Engineer: How does a nanobody grip a helical surface where greasy side chains lie among charged ones? The target is an AAA-ATPase-like domain-containing protein from Bacillota.

Target sequence: MLAEFFDITKDSREIFKDTAVMHTSTADDINRYPTIFLTFADAKGSKENIIYQIKSQLMTAYDTYAHVYEELRTFERVKLERISTGLMEEENVSLDKLTNAISFLMLKCHQYYGKKVMLFIDE

Starting nanobody: EVQLVESGGGLVQAGGSLRLSCAASGSISSAYAMGWYRQAPGKQRVVVASIFKSGTTVYSNSVKGRFTISRDNAKNTVYLQMNSLKPEDTAVYYCWLALRLTNQYWGQGTQVTVSS

Predicted complex (target, then binder):
Amino acid sequence: MLAEFFDITKDSREIFKDTAVMHTSTADDINRYPTIFLTFADAKGSKENIIYQIKSQLMTAYDTYAHVYEELRTFERVKLERISTGLMEEENVSLDKLTNAISFLMLKCHQYYGKKVMLFIDE
Amino acid sequence: EVQLVESGGGLVQAGGSLRLSCAASGSISSAYAMGWYRQAPGKQRVVVASIFKSGTTVYSNSVKGRFTISRDNAKNTVYLQMNSLKPEDTAVYYCWLALRLTNQYWGQGTQVTVSS
Repeated sequence: MLAEFFDITKDSREIFKDTAVMHTSTADDINRYPTIFLTFADAKGSKENIIYQIKSQLMTAYDTYAHVYEELRTFERVKLERISTGLMEEENVSLDKLTNAISFLMLKCHQYYGKKVMLFIDE
Repeated sequence: EVQLVESGGGLVQAGGSLRLSCAASGSISSAYAMGWYRQAPGKQRVVVASIFKSGTTVYSNSVKGRFTISRDNAKNTVYLQMNSLKPEDTAVYYCWLALRLTNQYWGQGTQVTVSS
């Protein structure tokens, strides 16, 4: 719910129209920020399942924000393609590779929108 | 829906070559990535080679220098040239296509068996 309020890719005004936040100065921030939401709520507690859930959610985020990485320098395109290969394979990737995937998308979103990226992590 | 049909698998002696083909039922020119995965008995399916819309190729370390992926957009076909084959290359090889990261299609697989 909170991530959906800030998410620049959504239109949340109808969802929040009768909420207290719309009577505060925070109302001006509705749908103004690039936003990445990661959740472990459905994870069954294994490291492998947690990694799988993060990987799946990152693939969705990359597709949602594909427009922010349309113009890349050559070394960035190679990095994106290696990240994409890792996210799409069935084998679990290392946590370091997931961290790199998050950081790359946040950087490209920041450069595209000129704003800090909101990262929400929900247990 | 995109359907993928692999061909070219079979039995080959170590050091030999095979060329796998994957025909797609629709245009592949807009696909984000295409490639080949393989699954050896009792193991997880792993990436072998990928080719992106940009033309960039990525290979697993175990096949670098021996395998070459290519695509022919006019024929809606992706190829895997496999040279210097080894017994550890024995697996079912799956053609794979991603329109987007979350929109992927798989072939039914073709068996490659490399005898010593």

Analyst: It has to cover nonpolar patches while leaving polar groups with partners. All structures and binding outcomes here are computed, not measured. Numbering is sequential along each chain, and the reference is the best design so far.

Engineer: One candidate combines F52Y and R100Y. Binder Phe52 in CDR2 rests on target Glu81 and Ser84, and Arg100 in CDR3 on target Asp63. Should it keep, gain or lose binding?

Analyst: It is likely to lose binding. No reliable pose emerges, and either edit could be responsible.

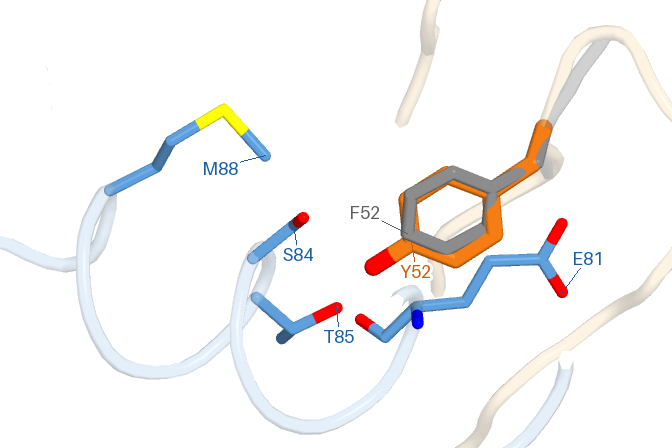
F52Y overlaid on the earlier pose near target Glu81, Ser84 and Met88, with the old side chain gray, the new orange and the target blue. Dashes in these pictures mark polar contacts in a single prediction; only those that persist from model to model count as bonds in the text.

Engineer: Take F52S with T102S. Binder Thr102 in CDR3 touches target Met59 and Thr60 and hydrogen-bonds to Asp63. Gain, loss or neutral?

Analyst: A predicted loss, with uncertain docking. Both edits remove nonpolar surface, but their effects cannot be separated.

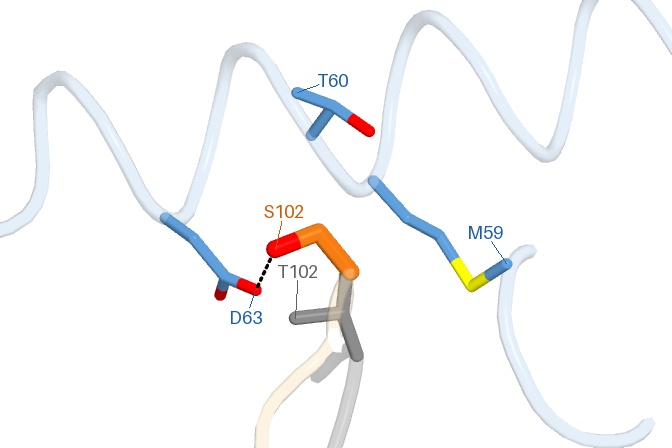
T102S beside target Met59, Thr60 and Asp63.

Engineer: Binder Ser50 in CDR2 has no consistent partner, and Gln104 in CDR3 grazes target Met59 and Met88. Do S50E and Q104I diminish binding?

Analyst: Yes, in the prediction. The complex has no dependable arrangement, so contacts cannot explain why.

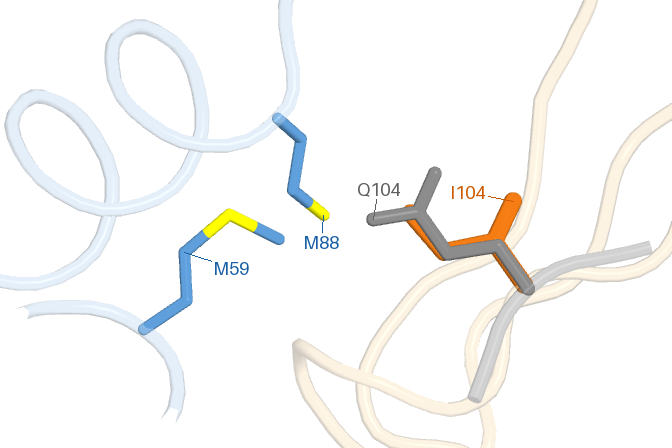
Q104I near target Met59 and Met88.

Engineer: Binder Leu101 in CDR3 nestles against target Met59, Tyr62, Asp63, Ser84 and Met88, its backbone bonding to Asp63. Does L101H outperform the reference?

Analyst: No, it is predicted to underperform, and its placement is unclear. A polar ring may suit this largely greasy niche poorly.

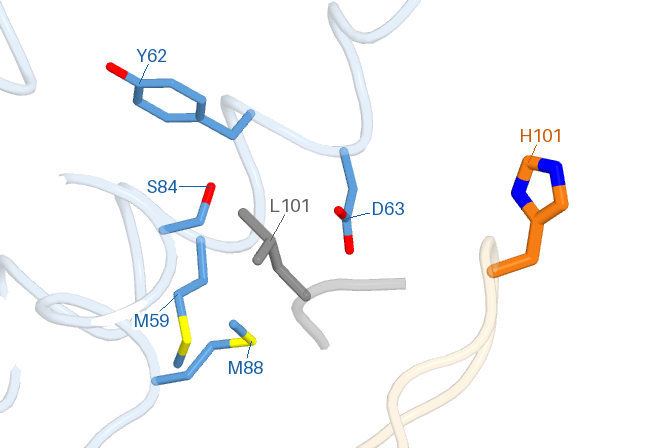
L101H overlaid on the earlier pose by target Met59, Tyr62 and Met88.

Engineer: After L101P at that same niche, how well does the nanobody bind?

Analyst: Probably less well, with no trustworthy pose. Proline is shorter, constrains the loop and lacks a backbone NH, any of which might hurt.

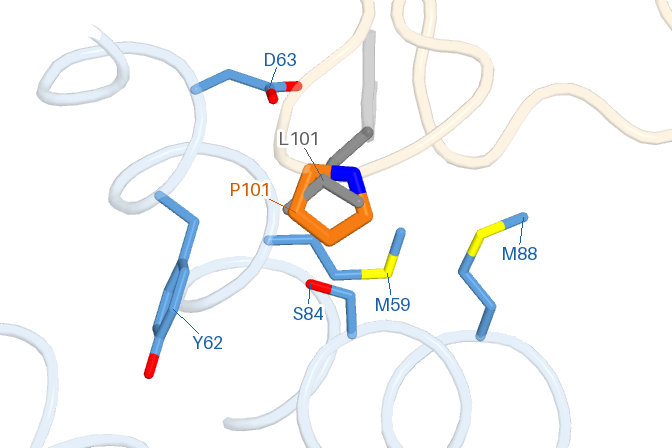
L101P near target Met59, Asp63 and Met88.

Engineer: Binder Tyr32 in CDR1 contacts and hydrogen-bonds to target Ser84. What is expected from Y32H together with Q104K, at the lightly touching Gln104?

Analyst: Binding is likely kept, and the reference stands. His32 only brushes target Ser84 and Met88, while Lys104 bonds to the Met88 backbone. Those changes may offset each other.

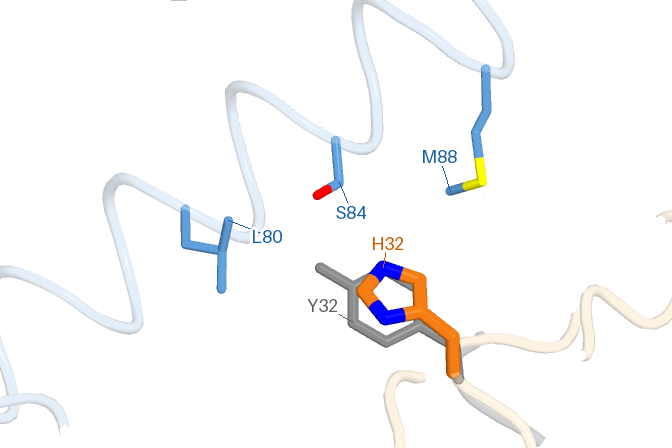
Y32H near target Leu80, Ser84 and Met88.

Engineer: L101I puts leucine's isomer against the target methionines. How would you label it?

Analyst: A computed loss, without a settled pose. Greasiness alone seems insufficient, since isoleucine branches nearer the backbone and may fit differently.

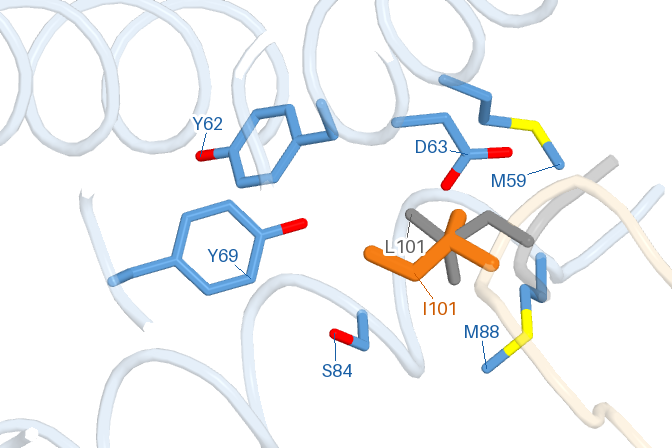
L101I beside target Met59, Tyr62 and Met88.

Engineer: Is binding diminished by S50N, at the binder's unpartnered Ser50?

Analyst: No, predicted binding is about level. Asn50 hydrogen-bonds to target Ser56 in a shifted pose, with no clear benefit, so the edit is dropped.

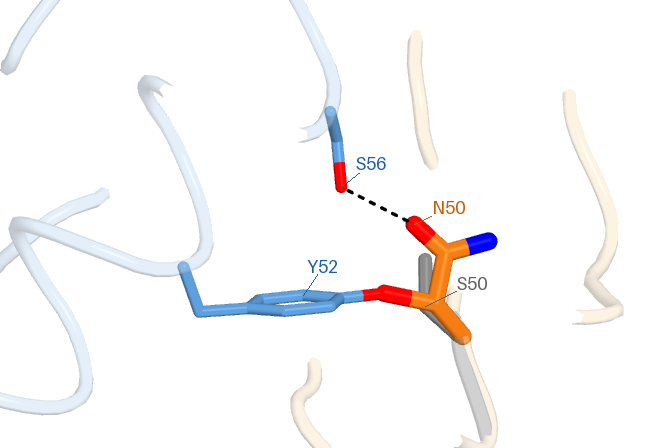
S50N near target Tyr52 and Ser56, with the old binder overlaid on the new pose.

Engineer: Does L101N, in leucine's niche by target Met59 and Met88, beat the reference?

Analyst: No, it is expected to underperform, and its docking is unresolved. Asparagine roughly mimics leucine's branching but is polar, suggesting that the niche needs both shape and greasiness. The starting design remains the reference.

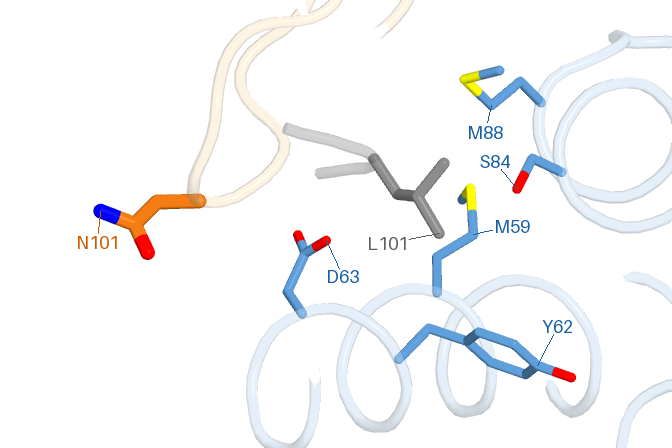
L101N overlaid on the earlier pose by target Met59, Tyr62 and Met88.

Engineer: Binder Val58 in CDR2 skims target Thr85. How well does it bind after V58N?

Analyst: Probably far better, and this becomes the reference. Asn58 still only skims Thr85. Binder Tyr32 gains contact with target Met88, while binder Thr56 stops packing against target Glu81. These small changes do not explain so large a gain.

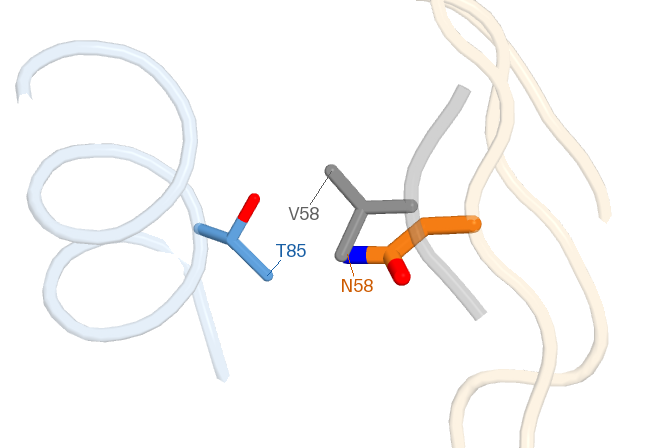
V58N beside target Thr85.

Engineer: Binder Ser54 in CDR2 touches target Arg77 and hydrogen-bonds to Glu81. Does S54W keep, gain or lose binding?

Analyst: It is likely to gain, and it is carried forward. Trp54 gives up that bond but lies against target Arg77, Leu80 and Glu81, and binder Thr56 regains its Glu81 packing. The broad ring plausibly covers the carbon stems of those charged residues.

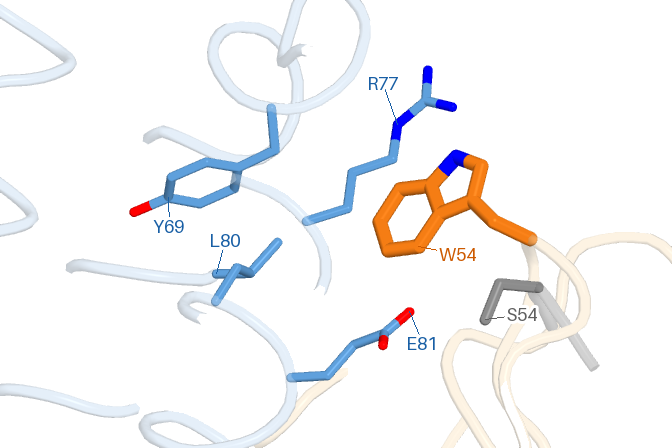
S54W against target Arg77, Leu80 and Glu81.

Engineer: Binder Thr56 in CDR2 packs against and bonds to target Glu81. Binder Arg100 touches target Asp63 and now bonds to its backbone. Are T56Y and R100N together a gain, loss or neutral?

Analyst: A predicted gain, and both join the reference. Tyr56 spans target Glu81 and Arg82, with a backbone hydrogen bond to Glu81. Asn100 touches Asp63 without the bond. Binder Lys53 gains a backbone bond to Glu81 and binder Asn58 bonds to target Glu89, though binder Tyr32 leaves target Leu80. Wider coverage may help, but neither edit can take sole credit.

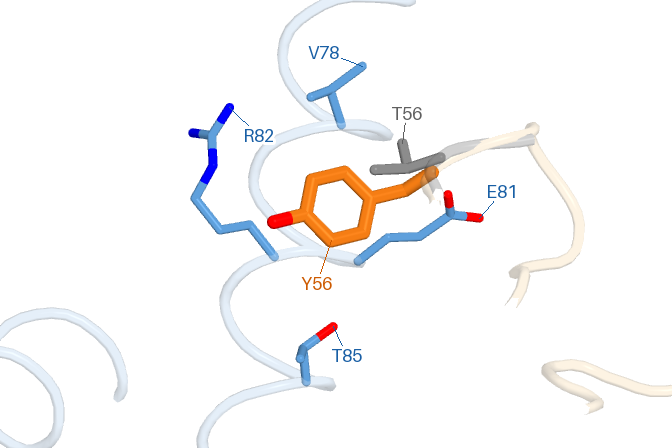
T56Y near target Glu81 and Arg82, with the old binder overlaid on the new pose.

Engineer: Y56N replaces that ring on target Glu81 and Arg82 with an amide. Is binding diminished?

Analyst: Yes, in the prediction. Asn56 touches and bonds to Glu81 but misses Arg82. Among other rearrangements, binder Tyr37 bonds to target Glu89 in place of binder Ser50. The ring's reach appears more valuable than the amide's bond, so Tyr56 stays.

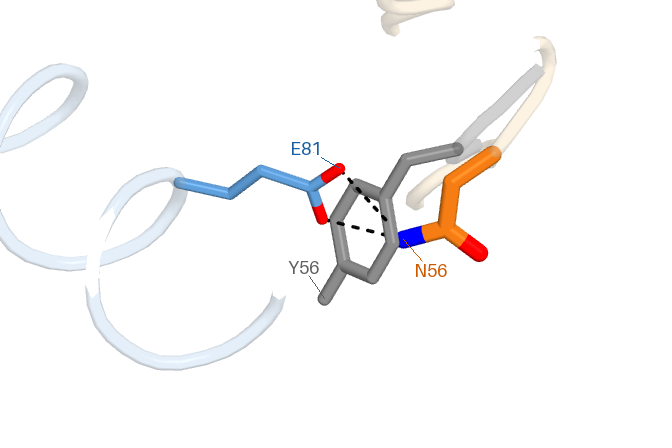
Y56N beside target Glu81, with the old binder overlaid on the new pose.

Engineer: Binder Trp54 now covers target Arg77 and Glu81, with a backbone bond to Glu81. Does W54S outperform the reference?

Analyst: No, it is predicted to underperform by a wide margin. Ser54 bonds to Glu81 but loses the packing, and binder Tyr32, Ser50 and Phe52 each shed contact. The ring may also steady its neighbors.

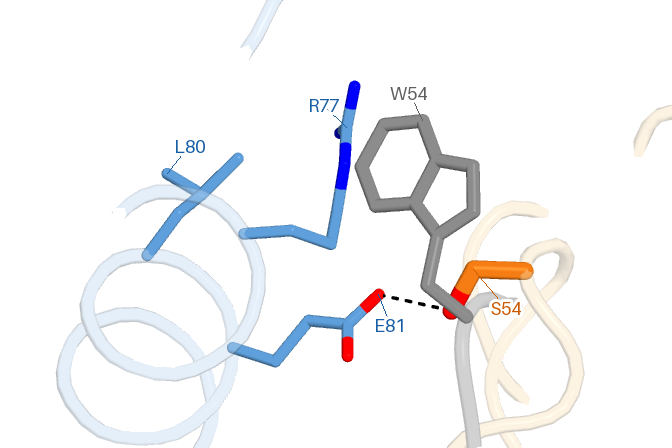
W54S near target Arg77, Leu80 and Glu81.

Engineer: And how well does it bind after W54Y, over the same target Arg77 and Glu81?

Analyst: Probably about as well. Tyr54 keeps the packing and backbone bond and adds a hydrogen bond to Arg77, while binder Phe52 loses target Ser84. Either ring seems adequate, and the reference retains Trp54.

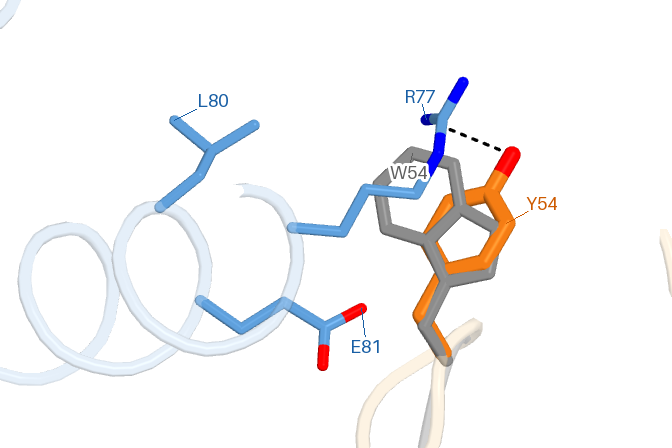
W54Y beside target Arg77, Leu80 and Glu81.

Engineer: Binder Thr102 touches target Met59 and bonds to Asp63 through both backbone and side chain. What is expected from T102I?

Analyst: It is likely to lose a great deal of binding. Ile102 contacts target Met59 and Thr60 and keeps the backbone bond, but has no hydroxyl to offer Asp63. Extra packing apparently cannot repay depriving that carboxylate of a partner.

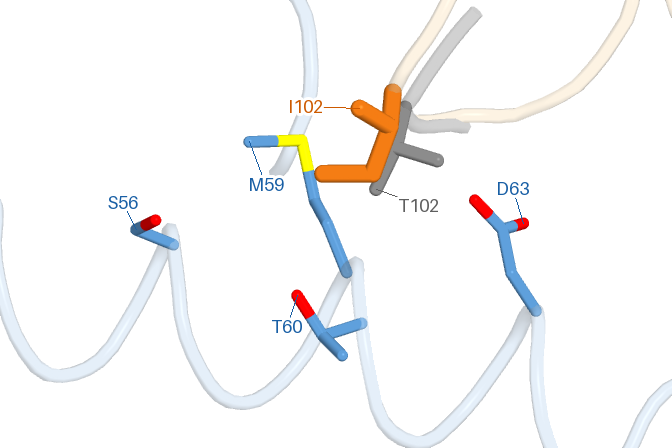
T102I near target Met59, Thr60 and Asp63.

Engineer: Which design comes out best overall?

Analyst: The one carrying S54W, T56Y, V58N and R100N. It is predicted to bind far better than the start, with a confidently modelled interface.

Final nanobody: EVQLVESGGGLVQAGGSLRLSCAASGSISSAYAMGWYRQAPGKQRVVVASIFKWGYTNYSNSVKGRFTISRDNAKNTVYLQMNSLKPEDTAVYYCWLALNLTNQYWGQGTQVTVSS

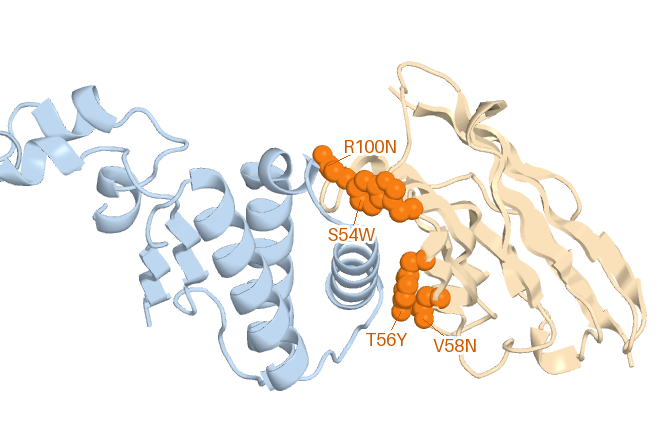
The final complex, with the target pale blue, the binder pale orange and the changed side chains as orange spheres.

Engineer: What does this target want from a binder?

Analyst: The predictions favor leucine at binder position 101, against target Met59, Tyr62, Leu87 and Met88, and threonine at 102, bonding to target Asp63. In CDR2 they favor tryptophan or tyrosine at 54 over target Arg77 and Glu81, and tyrosine at 56 over Glu81 and Arg82. Asparagine is favored at 58, where it reaches target Glu89 in the final model, although that bond appears only after its initial gain. Binder Tyr32, Phe52 and Trp96 also cover target Met88, but none is tested alone.

The predictions argue against histidine, proline, isoleucine or asparagine at 101, against trading the hydroxyl at 102 for hydrocarbon, and against shrinking the rings at 54 and 56 to small polar side chains.